# Minibinder design against a GP-PDE domain-containing protein

The target is a GP-PDE domain-containing protein from the Terrabacteria group.

Target sequence (possibly a single domain): MHREATIVLAIAHRGASAYAPENTRAAFDLAIDMGSSLIETDVQLTRDGELVLIHDDLVDRTSDGSGPVADHTLSDLRRLDFGGWFAPEREHQSIVTLTEFWSDYLPRIPACLEIKDPLATEALLRFLGANAYSGDHLQVTSFSWTAVVQARAALATAVGFLSQTFNEDLIDRCARCGFDQVCPPVHLLDAELVDLAHRRGLTVRAWGVRKRSDIDRLFETGADGATTNWPDWIIERSVTH

Starting binder sequence: RFRFLDDDDDDDDDYYELYRPARYLVRRYKSHGMSLEEVFENVMYQFAEDYFDFFERFGDQPELVREFVEYFFYE

All structures and changes in binding described here are computational predictions, not experimental observations.

1. R28W replaces an arginine in binder helix 1 that forms a salt bridge with target D117 and lies against target L119. The result is a large predicted loss, and the parent sequence is kept. The mutant cannot be placed reliably on the target, so its contacts are unknown. Tryptophan has no charge to pair with the aspartate, and its rigid ring may also fit poorly where a flexible side chain lay.

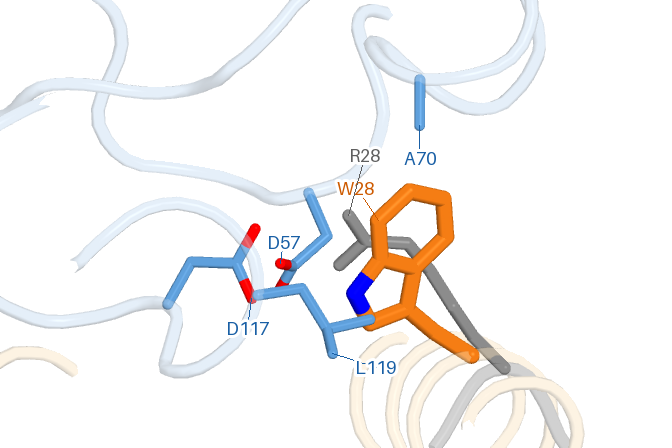
R28W is laid onto the parent's pose near target D57, A70, D117 and L119, with the old side chain in gray, the new one in orange and target residues in blue. The close-ups each come from a single predicted structure, whose polar contacts are dashed; the text goes by what most predictions agree on, which may be fewer bonds.

2. F55Y adds a hydroxyl to a phenylalanine in binder helix 3 that has no lasting contact with the target. A predicted loss follows, and the replacement is dropped. The tyrosine makes no lasting contact either, so the contacts do not explain the result.

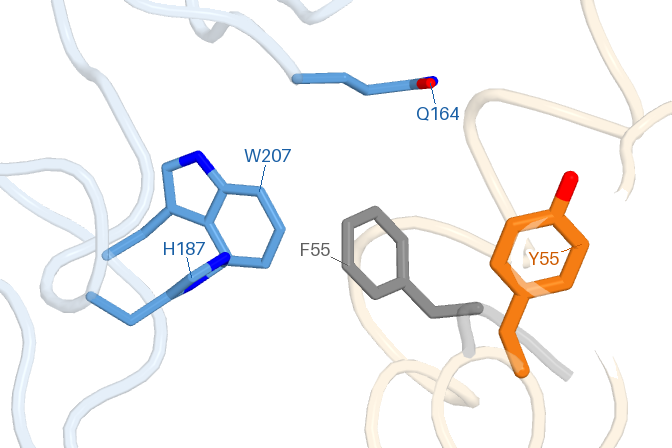
F55Y is shown with target Q164, H187 and W207.

3. L25I+E49Q+Y51D+F52W changes several parts of the binder. L25 in helix 1 rests against target D57. E49 in helix 2 hydrogen-bonds to target H13, lies against target F143 and W207, and sits near the like charge of target E114. Y51, in a loop, has no regular partner, and F52 in helix 3 touches target R210. The mutant suffers a large predicted loss and is discarded. No dependable bound arrangement emerges, and no single replacement can be blamed. Any relief of charge repulsion from E49Q is evidently too little to rescue this combination.

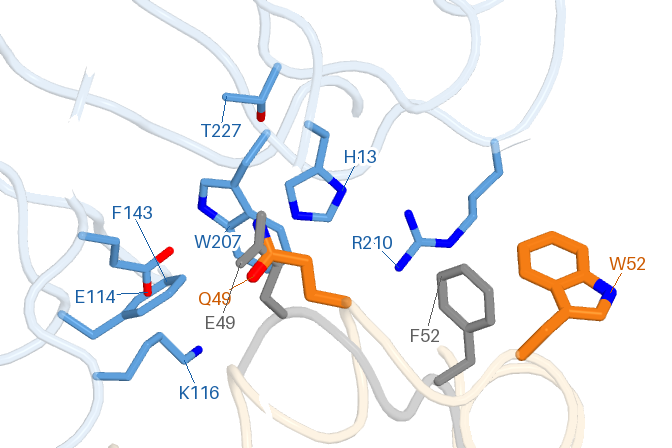
E49Q and F52W are shown with target H13, E114, K116, F143, W207, R210 and T227.

4. P21R replaces a proline in binder helix 1 that only grazes target L58. This brings a predicted gain, and the mutant becomes the parent sequence. The arginine lies along target D57 and forms a salt bridge with it. A positive side chain probably suits this acidic target loop, which also carries D56 and D60. Removing a proline may help the helix as well, though this mutant cannot separate the two effects.

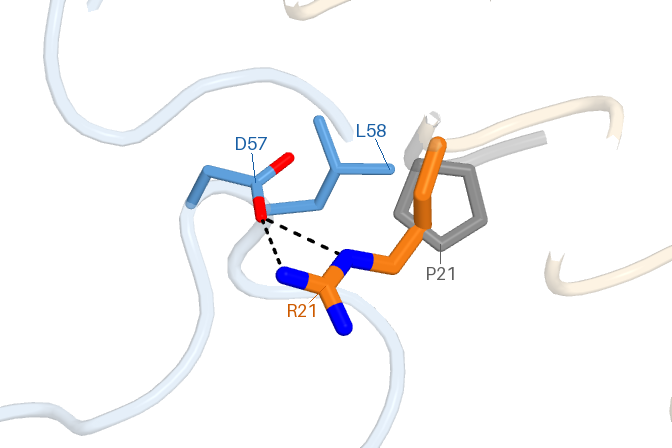
P21R is shown with target D57 and L58.

5. R28V puts a small, branched side chain in place of the binder arginine that pairs with target D117 and leans on target L119. The outcome is a predicted loss, so R28 stays. Valine forms no salt bridge and scarcely reaches target L119, and binder M34 also loses its contact with that leucine. Since both a large and a small uncharged residue fare worse here, the charge and reach of arginine are probably what matter.

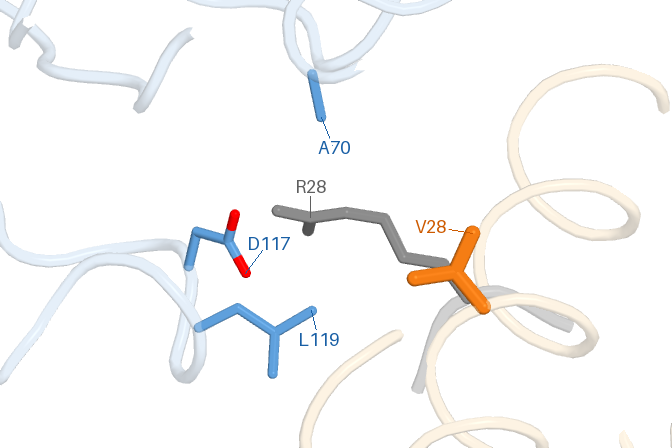
R28V is shown with target A70, D117 and L119.

6. E17Y replaces a glutamate in binder helix 1 that has no consistent partner on the target. There is a predicted gain, and Y17 joins R21 in the parent sequence. The tyrosine hydrogen-bonds to target D56 and settles against target D56, L58 and R61. Elsewhere, binder E49 gains a backbone hydrogen bond to target R210, while binder D53 loses its salt bridge to that arginine. The likely benefit is that a negative charge near an acidic loop gives way to a ring that covers surface and offers a hydroxyl.

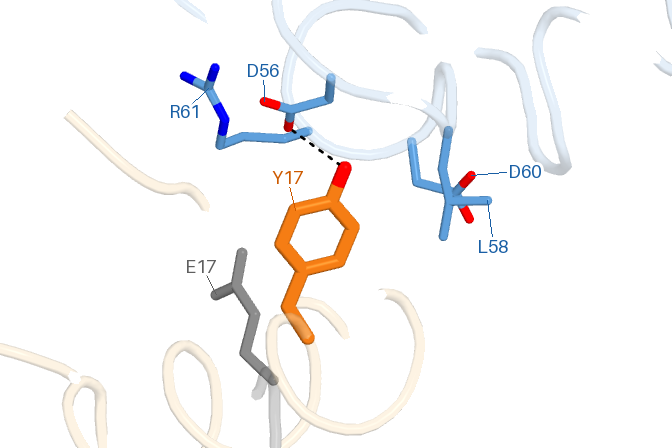
E17Y is shown with target D56, L58, D60 and R61.

7. M44N exchanges a methionine in binder helix 2, which makes no sustained target contact, for a shorter polar residue. Predicted binding is essentially unchanged, and the parent sequence stands. The asparagine hydrogen-bonds to target Q164, binder Y29 gains a hydrogen bond to target D117, and binder D53 again pairs with target R210. These polar contacts may do little more than repay the cost of displacing water.

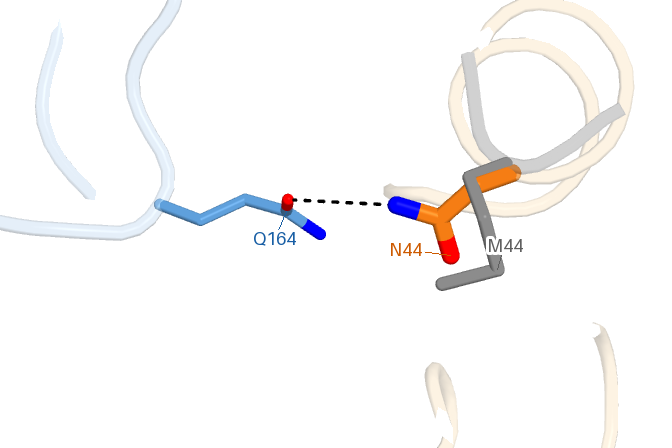
M44N is shown with target Q164.

8. Y24D+L25P+Y29F+E49L alters binder helices 1 and 2. In helix 1, Y24 covers target D57, L58 and P68, L25 touches target D57, and Y29 rests on target P118 and L119. In helix 2, E49 sits among target H13, F143 and W207, near target E114, with a hydrogen bond to the histidine and a backbone hydrogen bond to target R210. The predicted loss is large, and none of the replacements is kept. The mutant has no trustworthy position on the target. Proline may distort helix 1, aspartate puts negative charge beside the acidic loop, and leucine cannot hydrogen-bond through its side chain, but their shares of the loss are unknown.

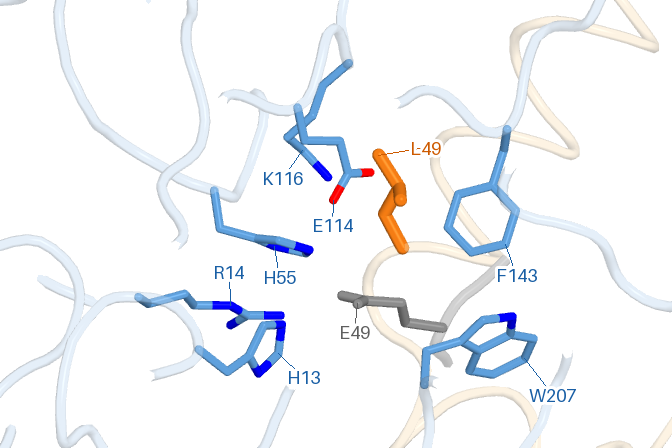
E49L is shown with target H13, R14, H55, E114, K116, F143 and W207.

9. R3F replaces an arginine in the binder's N-terminal loop that lies against target W85 and hydrogen-bonds to its backbone. The prediction shows neither gain nor loss, so R3 remains. Phenylalanine finds no stable contact. Binder Y29 gains a hydrogen bond to target D117 and binder F52 meets target W207 and R210, while binder E49 loses its backbone hydrogen bond to target R210. Either the original contact contributes little or these shifts offset its removal.

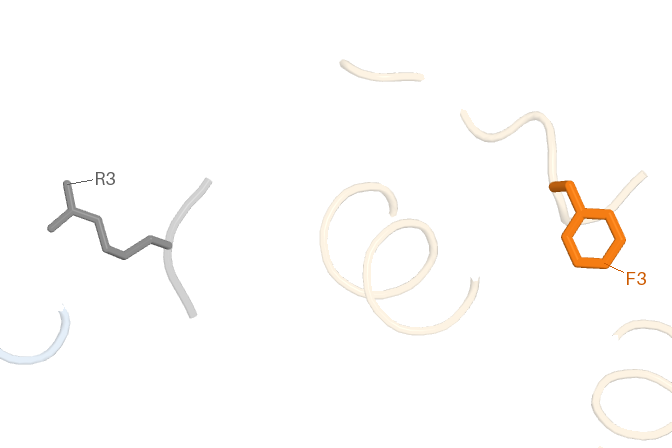
R3F is shown with the old binder laid onto the new pose and no target residue near enough to draw.

10. F52L replaces a phenylalanine in binder helix 3 that has no persistent target contact in the current parent sequence. Predicted binding stays about level, and the replacement is not adopted. Leucine touches target W207, and binder D53 recovers its salt bridge with target R210. An aromatic ring appears unnecessary at this position.

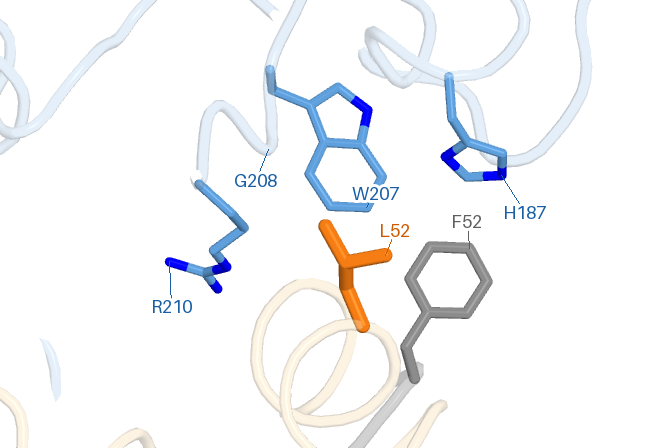
F52L is shown with target H187, W207, G208 and R210.

11. R1N+R3M+R21D+Y24L changes the binder's N-terminal loop and helix 1. R1 brushes target W85 and F86, and R3 rests on target W85 and hydrogen-bonds to its backbone. R21 lies across target D56, D57 and L58, forming salt bridges with the aspartates, and Y24 covers target D57, L58 and P68. A large predicted loss leaves the parent sequence in place. In the binder, N1 and M3 hold no contact, D21 hardly reaches target L58, and L24 touches only that leucine. Binder Y17 no longer lies against target D56, L58 and R61, and binder D50 comes near the like charge of target D56. New contacts from binder R28 to target A70 and from binder F52 to target W207 do not compensate. Charge reversal beside the acidic loop is a plausible cause, although it is not tested alone.

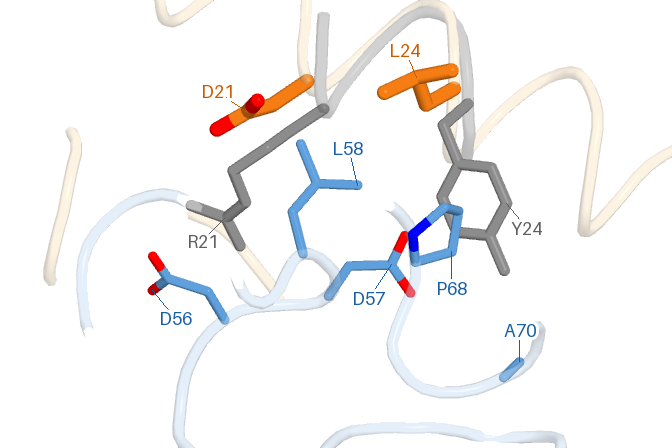
R21D and Y24L are shown with target D56, D57, L58, P68 and A70.

12. D6N neutralizes an aspartate in the binder's N-terminal loop that does not regularly meet the target. The mutant is neutral in the prediction and is not carried forward. Asparagine likewise has no partner. Farther away, binder F52 picks up target W207 and binder E49 gives up its backbone hydrogen bond to target R210. This one charge in a long acidic run seems to matter little.

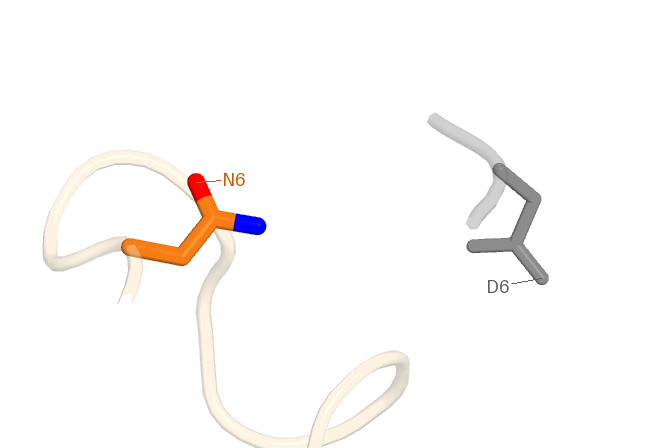
D6N is shown with the old binder laid onto the new pose and no target residue within drawing range.

13. M44N+Y45N+A48T+E56M mainly alters binder helix 2, where Y45 lies against target F143 and S144 and A48 touches target F143. Neither M44 in the same helix nor E56 in helix 3 has a lasting target contact. Together the replacements give a predicted gain, and all enter the parent sequence. Binder T48 fits against target F143, Q164 and W207 and hydrogen-bonds to the glutamine. Binder N45 keeps contact with target F143, N44 only skims target Q164, and M56 remains without a partner. Elsewhere in the binder, Y29 hydrogen-bonds to target D117, D53 leans on target R210, D50 nears the like charge of target D56, and R21 no longer lies against that aspartate. Threonine offers both a methyl group and a hydroxyl to a mixed aromatic and polar patch, which could explain the gain. However, only M44N has been tested alone, with no clear effect, so the credit belongs to the combination.

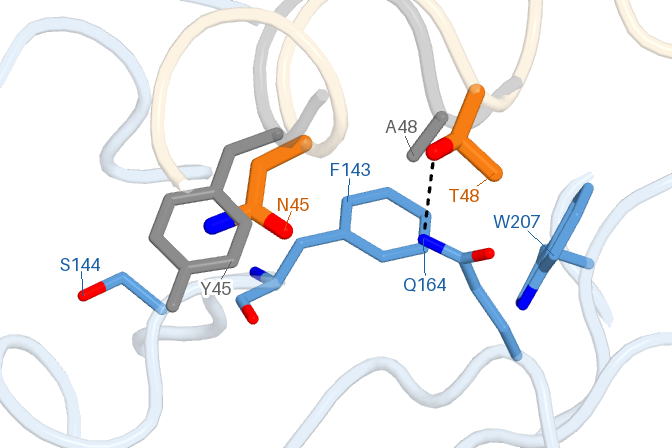
A48T and Y45N are shown with target F143, S144, Q164 and W207.

14. R20K replaces an arginine in binder helix 1 that rests on target L58 and forms a salt bridge with target D60. No appreciable change is predicted, and R20 is retained. Lysine makes the same contacts, although binder D50 loses a hydrogen bond to target H55. Either long, positive side chain seems to serve here.

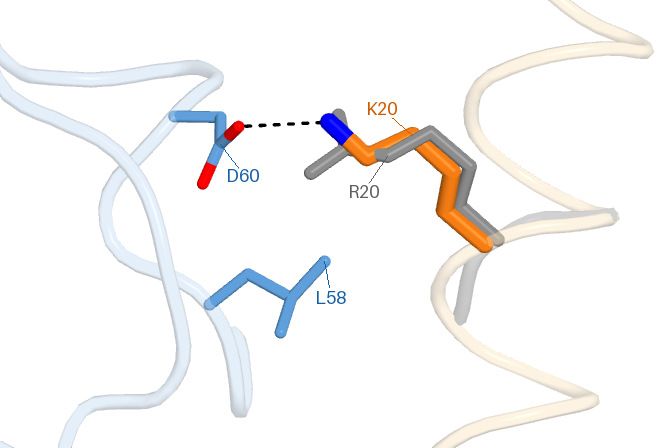
R20K is shown with target L58 and D60.

15. N42Q lengthens an amide side chain in binder helix 2 that touches target P118. Predicted binding holds steady, and the parent sequence keeps N42. Glutamine touches the same proline, while binder Q46 gains a hydrogen bond to the backbone of target K116 and binder M34 loses contact with target L119. The extra length appears to be tolerated without adding anything.

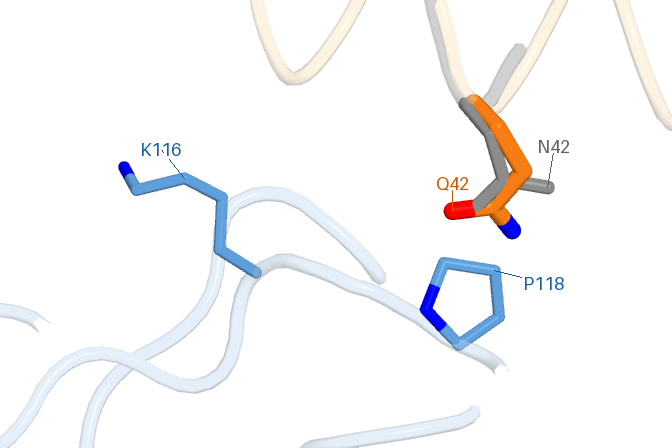
N42Q is shown with target K116 and P118.

The best design is mutant 13, which carries E17Y+P21R+M44N+Y45N+A48T+E56M relative to the start. It shows a large predicted gain over the starting binder, and its interface is modelled with confidence.

Final binder sequence: RFRFLDDDDDDDDDYYYLYRRARYLVRRYKSHGMSLEEVFENVNNQFTEDYFDFFMRFGDQPELVREFVEYFFYE

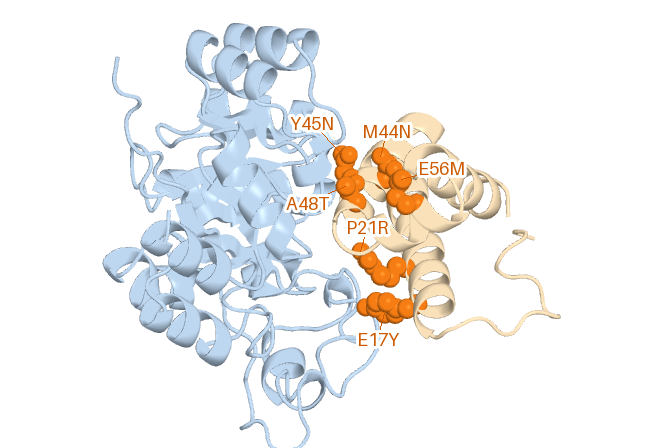
The final complex is shown with the target in pale blue, the binder in pale orange and the side chains that differ from the start as orange spheres.

Against this target, the predictions favor a binder whose helix 1 presents positive and aromatic side chains to the acidic target loop from D56 to R61. Tyrosine at binder position 17 and arginine at 21 each give a predicted gain as single replacements. Position 20 takes arginine or lysine opposite target D60, and binder Y24 covers target D57, L58 and P68. Farther along, arginine is favored at binder position 28 to pair with target D117, while binder Y29, H32, M34 and an amide at 42 cover the patch formed by target P118 and L119.

In binder helix 2, the predictions favor small polar residues at 44, 45 and 48, as a set introduced together with M56, with T48 meeting target F143, Q164 and W207. Beside them, binder E49 hydrogen-bonds to target H13, D50 pairs with target R14 and R61, and D53 pairs with target R210, though none of these is tested alone. Binder position 52 accepts phenylalanine or leucine, and single replacements at 3 and 6 make little difference.

The predictions disfavor valine or tryptophan at binder position 28 and tyrosine at 55. On the weaker evidence of combined replacements, they also argue against acidic residues at 21 or 24, proline within helix 1, and replacing E49 with glutamine or leucine.